Side-chain requirements for an antibody against a NadR/Ttd14 AAA domain

A protein surface that mixes charged groups, exposed backbone and small hydrophobic patches poses a difficult chemical problem. A binder must cover the nonpolar parts while replacing the hydrogen bonds to water that the polar parts give up. Such a site, formed from strands, helices and loops of a NadR/Ttd14 AAA domain-containing protein from Herpetosiphon, was the target for an antibody Fv. All structures and binding effects described here were computed, not measured, and may be mistaken.

Target sequence: MSDQAETVVIVGPCAAGKTTLRQGLETHGIQARVIAQEHSGIRGLWRKHQANYVIYLDVDLPAVHERGRPTFPAWLHNQQQQRLQEARAAADIYLDTTKHSINDVLRRVLSVISN

Starting Fv: VH: QVQLVESGGNVVQPGRSLRLSCTASGFTFSDYHMHWVRQAPDKGLEWVAIIFYSGGTTFYADSVKGRFTISRDNSKDTLYLQMNSLRAEDTAVYYCAKNFSGALIKGIMDVWGQGTTVTVSS VL: DIQMTQSPSTLSASVGDRVTITCRASQSIRNKVAWYQQKPGKAPKLLIYKASNLQSGVPSRFSGSGSGTEFTLTISGLQPDDFATYYCQQARPPSTFGQGTKVEIK

Predicted structure:
Amino acid sequence: MSDQAETVVIVGPCAAGKTTLRQGLETHGIQARVIAQEHSGIRGLWRKHQANYVIYLDVDLPAVHERGRPTFPAWLHNQQQQRLQEARAAADIYLDTTKHSINDVLRRVLSVISN
Amino acid sequence: QVQLVESGGNVVQPGRSLRLSCTASGFTFSDYHMHWVRQAPDKGLEWVAIIFYSGGTTFYADSVKGRFTISRDNSKDTLYLQMNSLRAEDTAVYYCAKNFSGALIKGIMDVWGQGTTVTVSS
Amino acid sequence: DIQMTQSPSTLSASVGDRVTITCRASQSIRNKVAWYQQKPGKAPKLLIYKASNLQSGVPSRFSGSGSGTEFTLTISGLQPDDFATYYCQQARPPSTFGQGTKVEIK
Repeated sequence: MSDQAETVVIVGPCAAGKTTLRQGLETHGIQARVIAQEHSGIRGLWRKHQANYVIYLDVDLPAVHERGRPTFPAWLHNQQQQRLQEARAAADIYLDTTKHSINDVLRRVLSVISN
Repeated sequence: QVQLVESGGNVVQPGRSLRLSCTASGFTFSDYHMHWVRQAPDKGLEWVAIIFYSGGTTFYADSVKGRFTISRDNSKDTLYLQMNSLRAEDTAVYYCAKNFSGALIKGIMDVWGQGTTVTVSS
Repeated sequence: DIQMTQSPSTLSASVGDRVTITCRASQSIRNKVAWYQQKPGKAPKLLIYKASNLQSGVPSRFSGSGSGTEFTLTISGLQPDDFATYYCQQARPPSTFGQGTKVEIK
């Protein structure tokens, strides 16, 4: 019927769970992309895909360390947060994954998108 | 019943500081972003600040950036606005407001307090 | 910051009238618009969210439309309770309000 599939852009710092969320959304028939804005000095990289939803996944440094990156430096985490400022402001959905399991994140996102 | 009650409004001289509080009840405070919005006498609404539900992310209107700090204590269901270097143009009724949905739809405010009045004059 | 330009600033109308208030965003905000009603001495009340969704408990005579940069609030069959000031809001932080539209009795 419609050409318009649900399209989602996912942004956030390293180890925020972006790839896991993408995979979960795709198993529910939702087209999703992870955009590596945290690695780019190019402002607005996340905007190029004209997504129906922009999802920001946040994470604090201690959680990054627990998630298999125990030597991830604070200066890099801070740099990623600075690069992500615009996306964090513009996102339709914000979740701090420090506070939520990956399954809880997926459930919350699906509840917004299906409405 | 969802309820927000502001307090701490006062009459103060320019350059002084004031701290506003907003006590929440009837909903899970730690699930929602929270806002401050102000309205000067006989003027329109001006959005002031947002703090995200986990407390780690804030945004401010340019008019208050560097002078005002929004914060929250999720264990006390309380939102704060620390106002430093107050100016005459900060004179307003200050409202706290609950974000419409949990963490997932930002910026729209469905429940507002009754407001607390701040007057900055010599 | 995204500016919201609201028109008219004042509108005179009679009970039963259809009134339309317009809000224009300085850049596309898709559907991230809300509309609020405010009566003197009271806090604002949410009417419409996401440009066209009616908030629970709001009468069906209120409706919203638009996307991108142009948005409207329509009141069909104006009632005495509807004489108030109305604000549009763009909801992306830092958020901004329109200047307001006062709807007065003619």

The prefixes H: and L: mark the heavy and light chains, and residues without a prefix belong to the target. Numbering runs sequentially along each chain and follows no antibody scheme. At each step, a script made changes to the best design so far, termed the reference, and the variant was compared with it.

In the starting model, H:His33, H:Phe52 and H:Tyr53 gathered around Tyr94. H:Leu104 lay against Ile93, Leu95, Arg108 and Val112, while H:Lys106 hydrogen-bonded to the backbone of Arg88, Ala89 and Ala91. L:Arg30 and L:Lys32 formed salt bridges with Asp92.

The first step, H:Y53R in CDR-H2, lowered predicted affinity. H:Tyr53 had rested against Tyr94 and Asp96 and formed hydrogen bonds with His100 and the Asp96 backbone. The arginine variant could not be placed reliably on the target, but a flexible cation was probably a poor substitute for a rigid ring with a hydroxyl at its tip, even beside an aspartate.

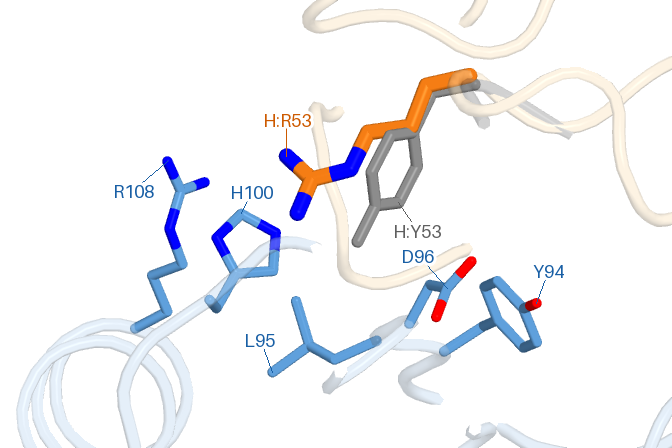
H:Y53R overlaid on the reference pose near Tyr94, Asp96 and His100, with the old side chain gray, the new one orange and target residues blue. These views use one predicted model apiece and draw its polar contacts as dashes; the text counts only contacts that most of the models share.

With H:F52L/Y53F/A103L, predicted binding was reduced. These changes removed the ring of H:Phe52 from Tyr94, deleted the hydroxyl of H:Tyr53 and enlarged H:Ala103, which had only grazed Tyr94 and Leu95. No dependable model of the complex emerged, and lost packing, lost hydrogen bonding or crowding could each have contributed.

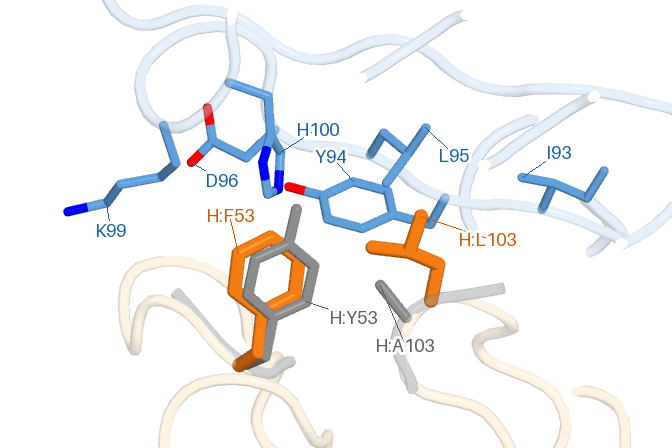
H:Y53F/A103L overlaid on the reference pose beside Tyr94, Leu95, Asp96 and His100.

The combination H:Y53H/S54D/F59W was predicted to be damaging. H:Ser54 had hydrogen-bonded to Asp96, so an aspartate there risked repulsion between carboxylates. Histidine shortened the reach of H:Tyr53, and tryptophan added bulk where H:Phe59 had met Ala89. The binding mode was uncertain, and the three effects could not be separated.

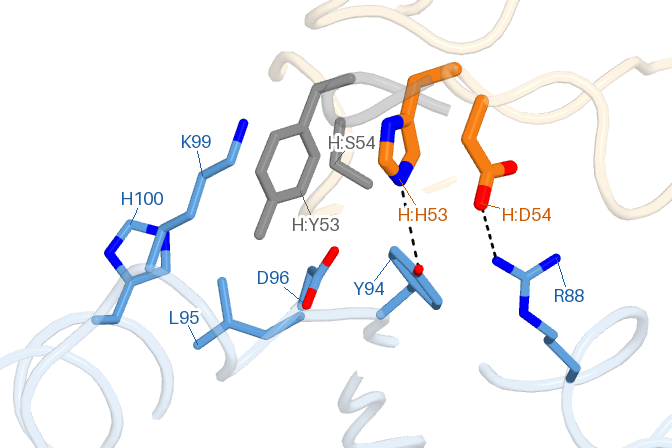
H:Y53H/S54D with Tyr94, Asp96, Lys99 and His100.

Predicted affinity decreased with H:I105S in CDR-H3. The isoleucine had made only marginal contact with Asp92, and the variant had no well-defined placement, so contacts did not explain the result. The branched side chain may have supported the shape of the loop.

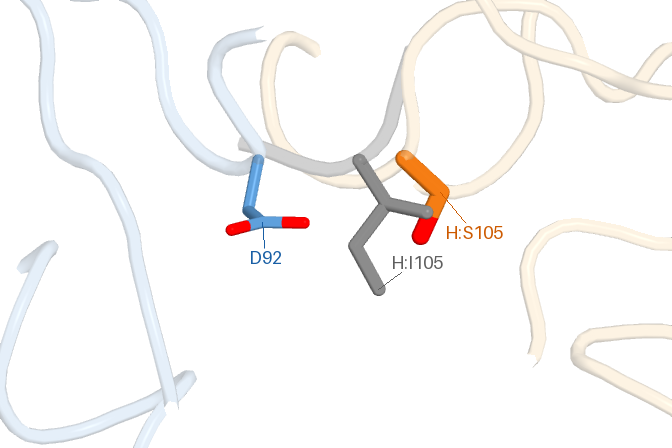
H:I105S overlaid on the reference pose next to Asp92.

H:F52Y increased predicted affinity. The ring still packed against Tyr94, and the added hydroxyl formed a hydrogen bond with the Arg88 backbone. The gain probably came from satisfying a main-chain polar group without sacrificing aromatic contact. This variant became the reference.

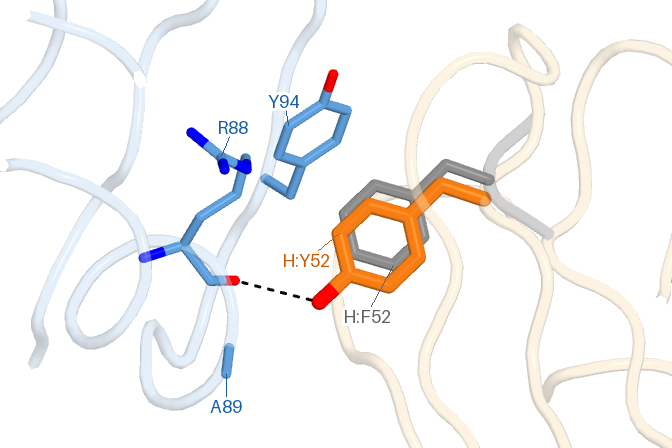
H:F52Y with Arg88, Ala89 and Tyr94.

After H:L104R, predicted affinity was much lower. The leucine had occupied the largely nonpolar patch formed by Ile93, Leu95, Val112 and Arg108. Although the variant yielded no trustworthy complex, arginine would presumably have brought a charge into these hydrophobic surroundings, close to another positive residue.

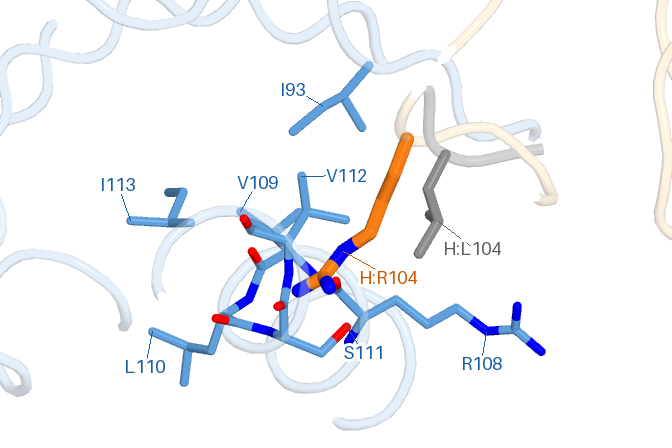
H:L104R overlaid on the reference pose among Ile93, Arg108 and Val112.

Predicted binding was greatly reduced by H:Y52L/F59W together with L:R30K. Leucine could supply neither the ring nor the hydroxyl of H:Tyr52, and tryptophan again enlarged the side chain facing Ala89. Lysine retained the charge of L:Arg30 but offered fewer donors where arginine had engaged Asp92 and the backbone of Ala51 and Asn52. With the placement unresolved, no single cause could be assigned.

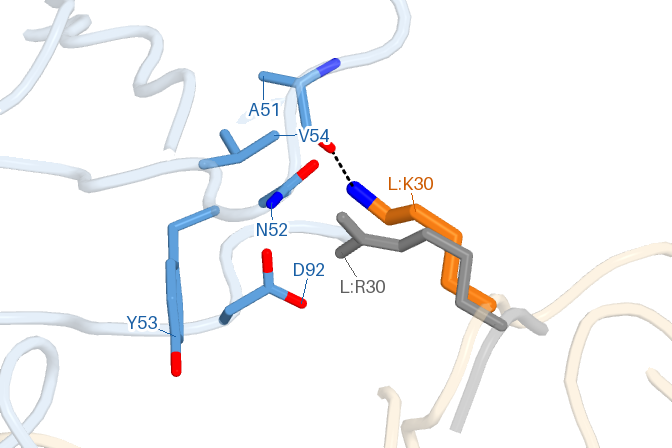
L:R30K with Ala51, Asn52 and Asp92.

H:Y53R, repeated in the reference containing H:Tyr52, decreased predicted affinity sharply. Again the tyrosine that touched Tyr94, Asp96 and His100 was removed, and again no reliable arrangement was found. The neighbouring hydrogen bond to Arg88 apparently could not compensate.

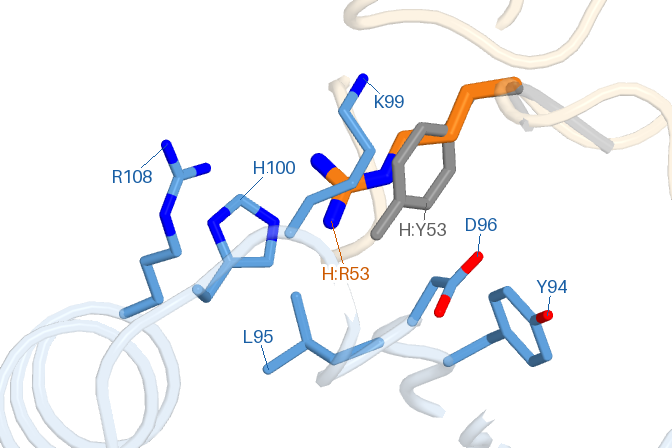
H:Y53R overlaid on the reference pose near Tyr94, Asp96, Lys99 and His100.

For H:S30R/Y53G/F59V, predicted affinity was lower. Glycine kept none of the contacts of H:Tyr53, and H:Ser54 no longer packed against Asp96. H:Arg30 found no lasting partner where serine had brushed Lys99, while H:Val59 still reached Ala89. New contacts appeared from H:Thr57 to Arg88 and from L:Lys32 to Asn52 and the target's Tyr53. Removal of H:Tyr53 was a plausible but unisolated cause of the net loss.

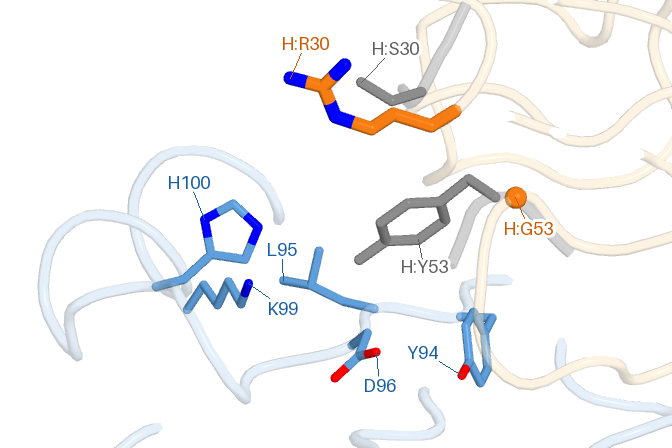
H:S30R/Y53G with Tyr94, Asp96, Lys99 and His100.

H:G55R raised predicted affinity substantially. Glycine had made no consistent contact, whereas arginine lay against Asp58, Asp60 and Asp96 and formed salt bridges with the first two. Its long side chain and broad guanidinium group seemed well suited to this acidic cluster. L:Arg30 and L:Lys32 also gained hydrogen bonds to the backbone of Gln50 and Asn52, respectively. The change was carried forward alongside H:F52Y.

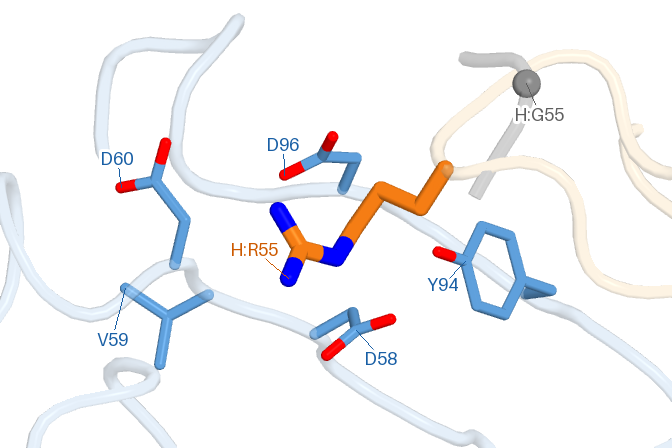
H:G55R with Asp58, Val59, Asp60 and Asp96.

H:Y53M/A103I with L:K32V was predicted to be highly damaging. Methionine packed against Tyr94 and Asp96 but lacked the tyrosine's hydrogen bond to the Asp96 backbone. L:Val32 scarcely reached Asp92 and lost the lysine's contacts with Asn52 and the target's Tyr53. H:Ile103 gained packing on Arg108, but contacts from H:Thr57 to Arg88 and from L:Arg30 to Gln50 disappeared. Together these results suggested that nonpolar bulk could not replace the polar interactions.

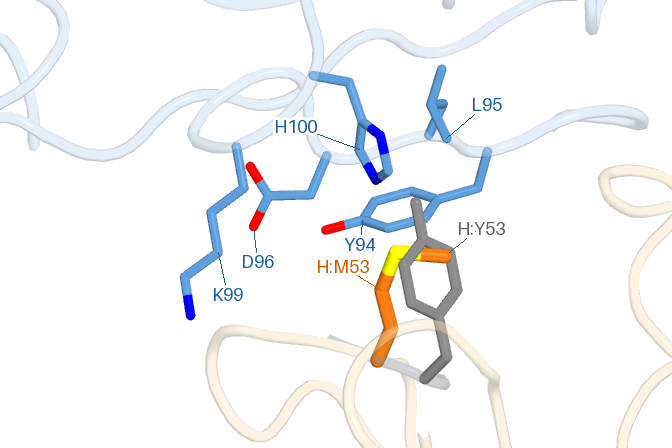
H:Y53M with Tyr94, Asp96 and His100.

Predicted binding was reduced with L:P93I in CDR-L3. Both residues merely skimmed Ala89, so the local contact offered no explanation. Elsewhere, light-chain hydrogen bonds to the backbone of Gln50 and Asn115 were lost, L:Arg30 replaced L:Lys32 in bonding to Asn52, and the heavy chain gained packing on Tyr94 and Leu95. The proline may have held the loop in a shape that helped position the light chain.

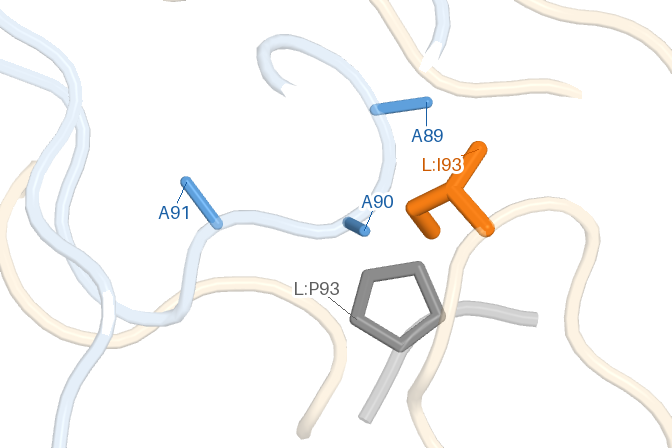
L:P93I with Ala89, Ala90 and Ala91.

A large decrease in predicted affinity followed H:R55K/L104K with L:R30H. Lysine preserved the charge of H:Arg55 but was perhaps less able to span Asp58 and Asp60. H:Lys104 introduced a cation where leucine had packed against Arg108, echoing the earlier arginine substitution, and histidine replaced the contacts of L:Arg30 at Gln50 and Asn52 with a shorter side chain. The complex could not be modelled with confidence, leaving each contribution unknown.

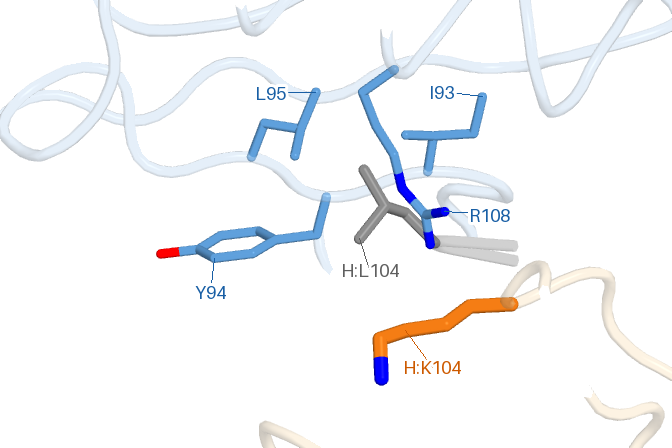
H:L104K with Ile93, Leu95 and Arg108.

With H:S54G/I105P and L:N53Y, predicted affinity was far lower. Glycine lost the serine's hydrogen bond to Asp96, and H:Arg55 stopped packing against Asp60 and Asp96, although its backbone now bonded to the latter. Proline gave up the contact that H:Ile105 had by then made with Val112, and the main-chain hydrogen bond between H:Lys106 and Asp92 vanished. L:Tyr53 gained a bond to the Asn115 backbone, but disturbance of two heavy-chain loops probably outweighed it.

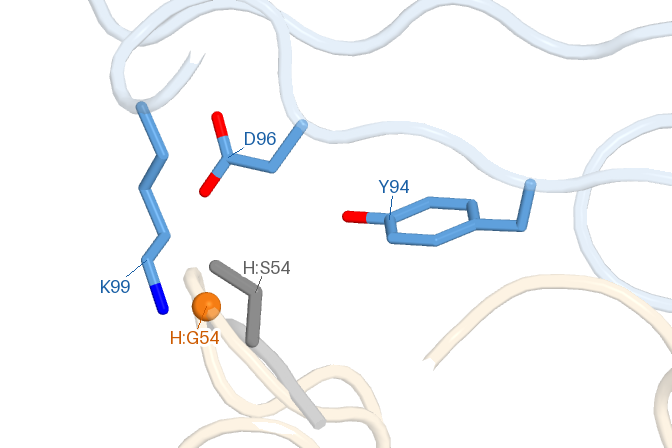
H:S54G with Tyr94, Asp96 and Lys99.

Predicted binding was improved by H:T57S/A103G with L:R30I. Serine hydrogen-bonded to Arg88, against which threonine had only packed. H:Gly103 lightly touched Tyr94, much as alanine had Val112, and L:Ile30 kept the packing on Asn52 while giving up the bond to the Gln50 backbone. The new serine bond may have helped, but no change was tested alone. All three entered the reference.

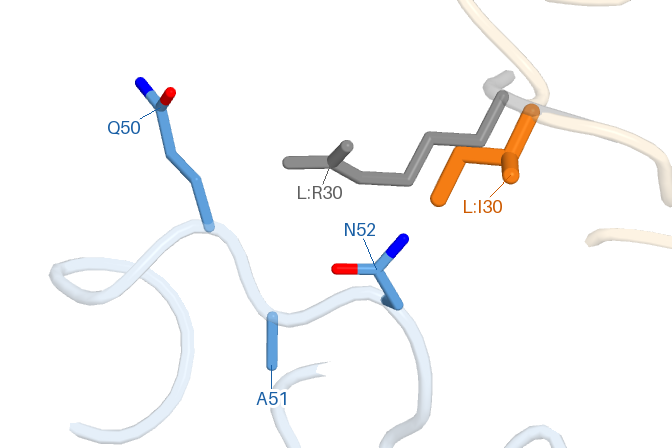
L:R30I with Gln50, Ala51 and Asn52.

H:K106V with L:N31D/V33L lowered predicted affinity. Valine kept the main-chain hydrogen bond with Asp92 and packed against Asp92 and Ile93, but lost the lysine's bonds to the backbone of Arg88, Ala89 and Ala91. Those carbonyls, at the end of a helix, were natural partners for an ammonium group, and their loss was the likeliest cause. L:Asp31 gained a hydrogen bond to the target's Tyr53, while neither valine nor leucine at L:33 made persistent contact.

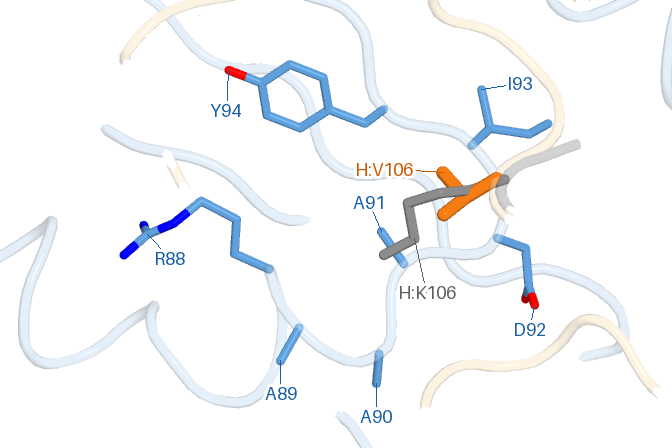
H:K106V with Arg88, Ala89, Ala91, Asp92 and Ile93.

The best design overall therefore carried H:F52Y/G55R/T57S/A103G and L:R30I. Its predicted affinity was much higher than that of the starting Fv, and its interface was modelled with confidence.

Final Fv: VH: QVQLVESGGNVVQPGRSLRLSCTASGFTFSDYHMHWVRQAPDKGLEWVAIIYYSRGSTFYADSVKGRFTISRDNSKDTLYLQMNSLRAEDTAVYYCAKNFSGGLIKGIMDVWGQGTTVTVSS VL: DIQMTQSPSTLSASVGDRVTITCRASQSIINKVAWYQQKPGKAPKLLIYKASNLQSGVPSRFSGSGSGTEFTLTISGLQPDDFATYYCQQARPPSTFGQGTKVEIK

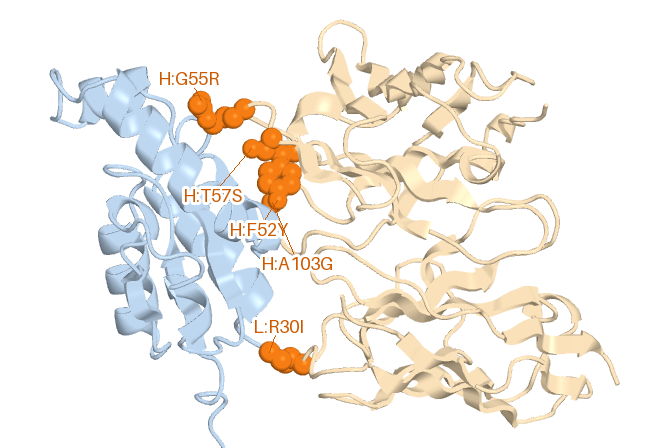
The whole final complex, with the target pale blue, the binder pale orange and side chains that differ from the start as orange spheres.

Taken together, the predictions favored aromatic packing around Tyr94 combined with well-placed polar groups. The clearest support was for tyrosine at H:52, reaching the Arg88 backbone; tyrosine at H:53, engaging Asp96 and His100; arginine at H:55, bridging Asp58 and Asp60; and nonpolar leucine at H:104, beside Arg108 and Val112. H:Ile105 and L:Pro93 were also worth retaining, possibly for loop shape. Evidence from combined changes favored small hydroxyl side chains at H:54 and H:57, facing Asp96 and Arg88, and lysines at H:106 and L:32, facing the helix end and Asp92. L:30 needed no charge in the final design.

The predictions argued against positive charge at H:104, against every tested replacement of H:Tyr53, and against exchanging hydrogen-bonding side chains for nonpolar ones at the core of the interface. Added charge was favored where it met a cluster of complementary groups without displacing an existing contact.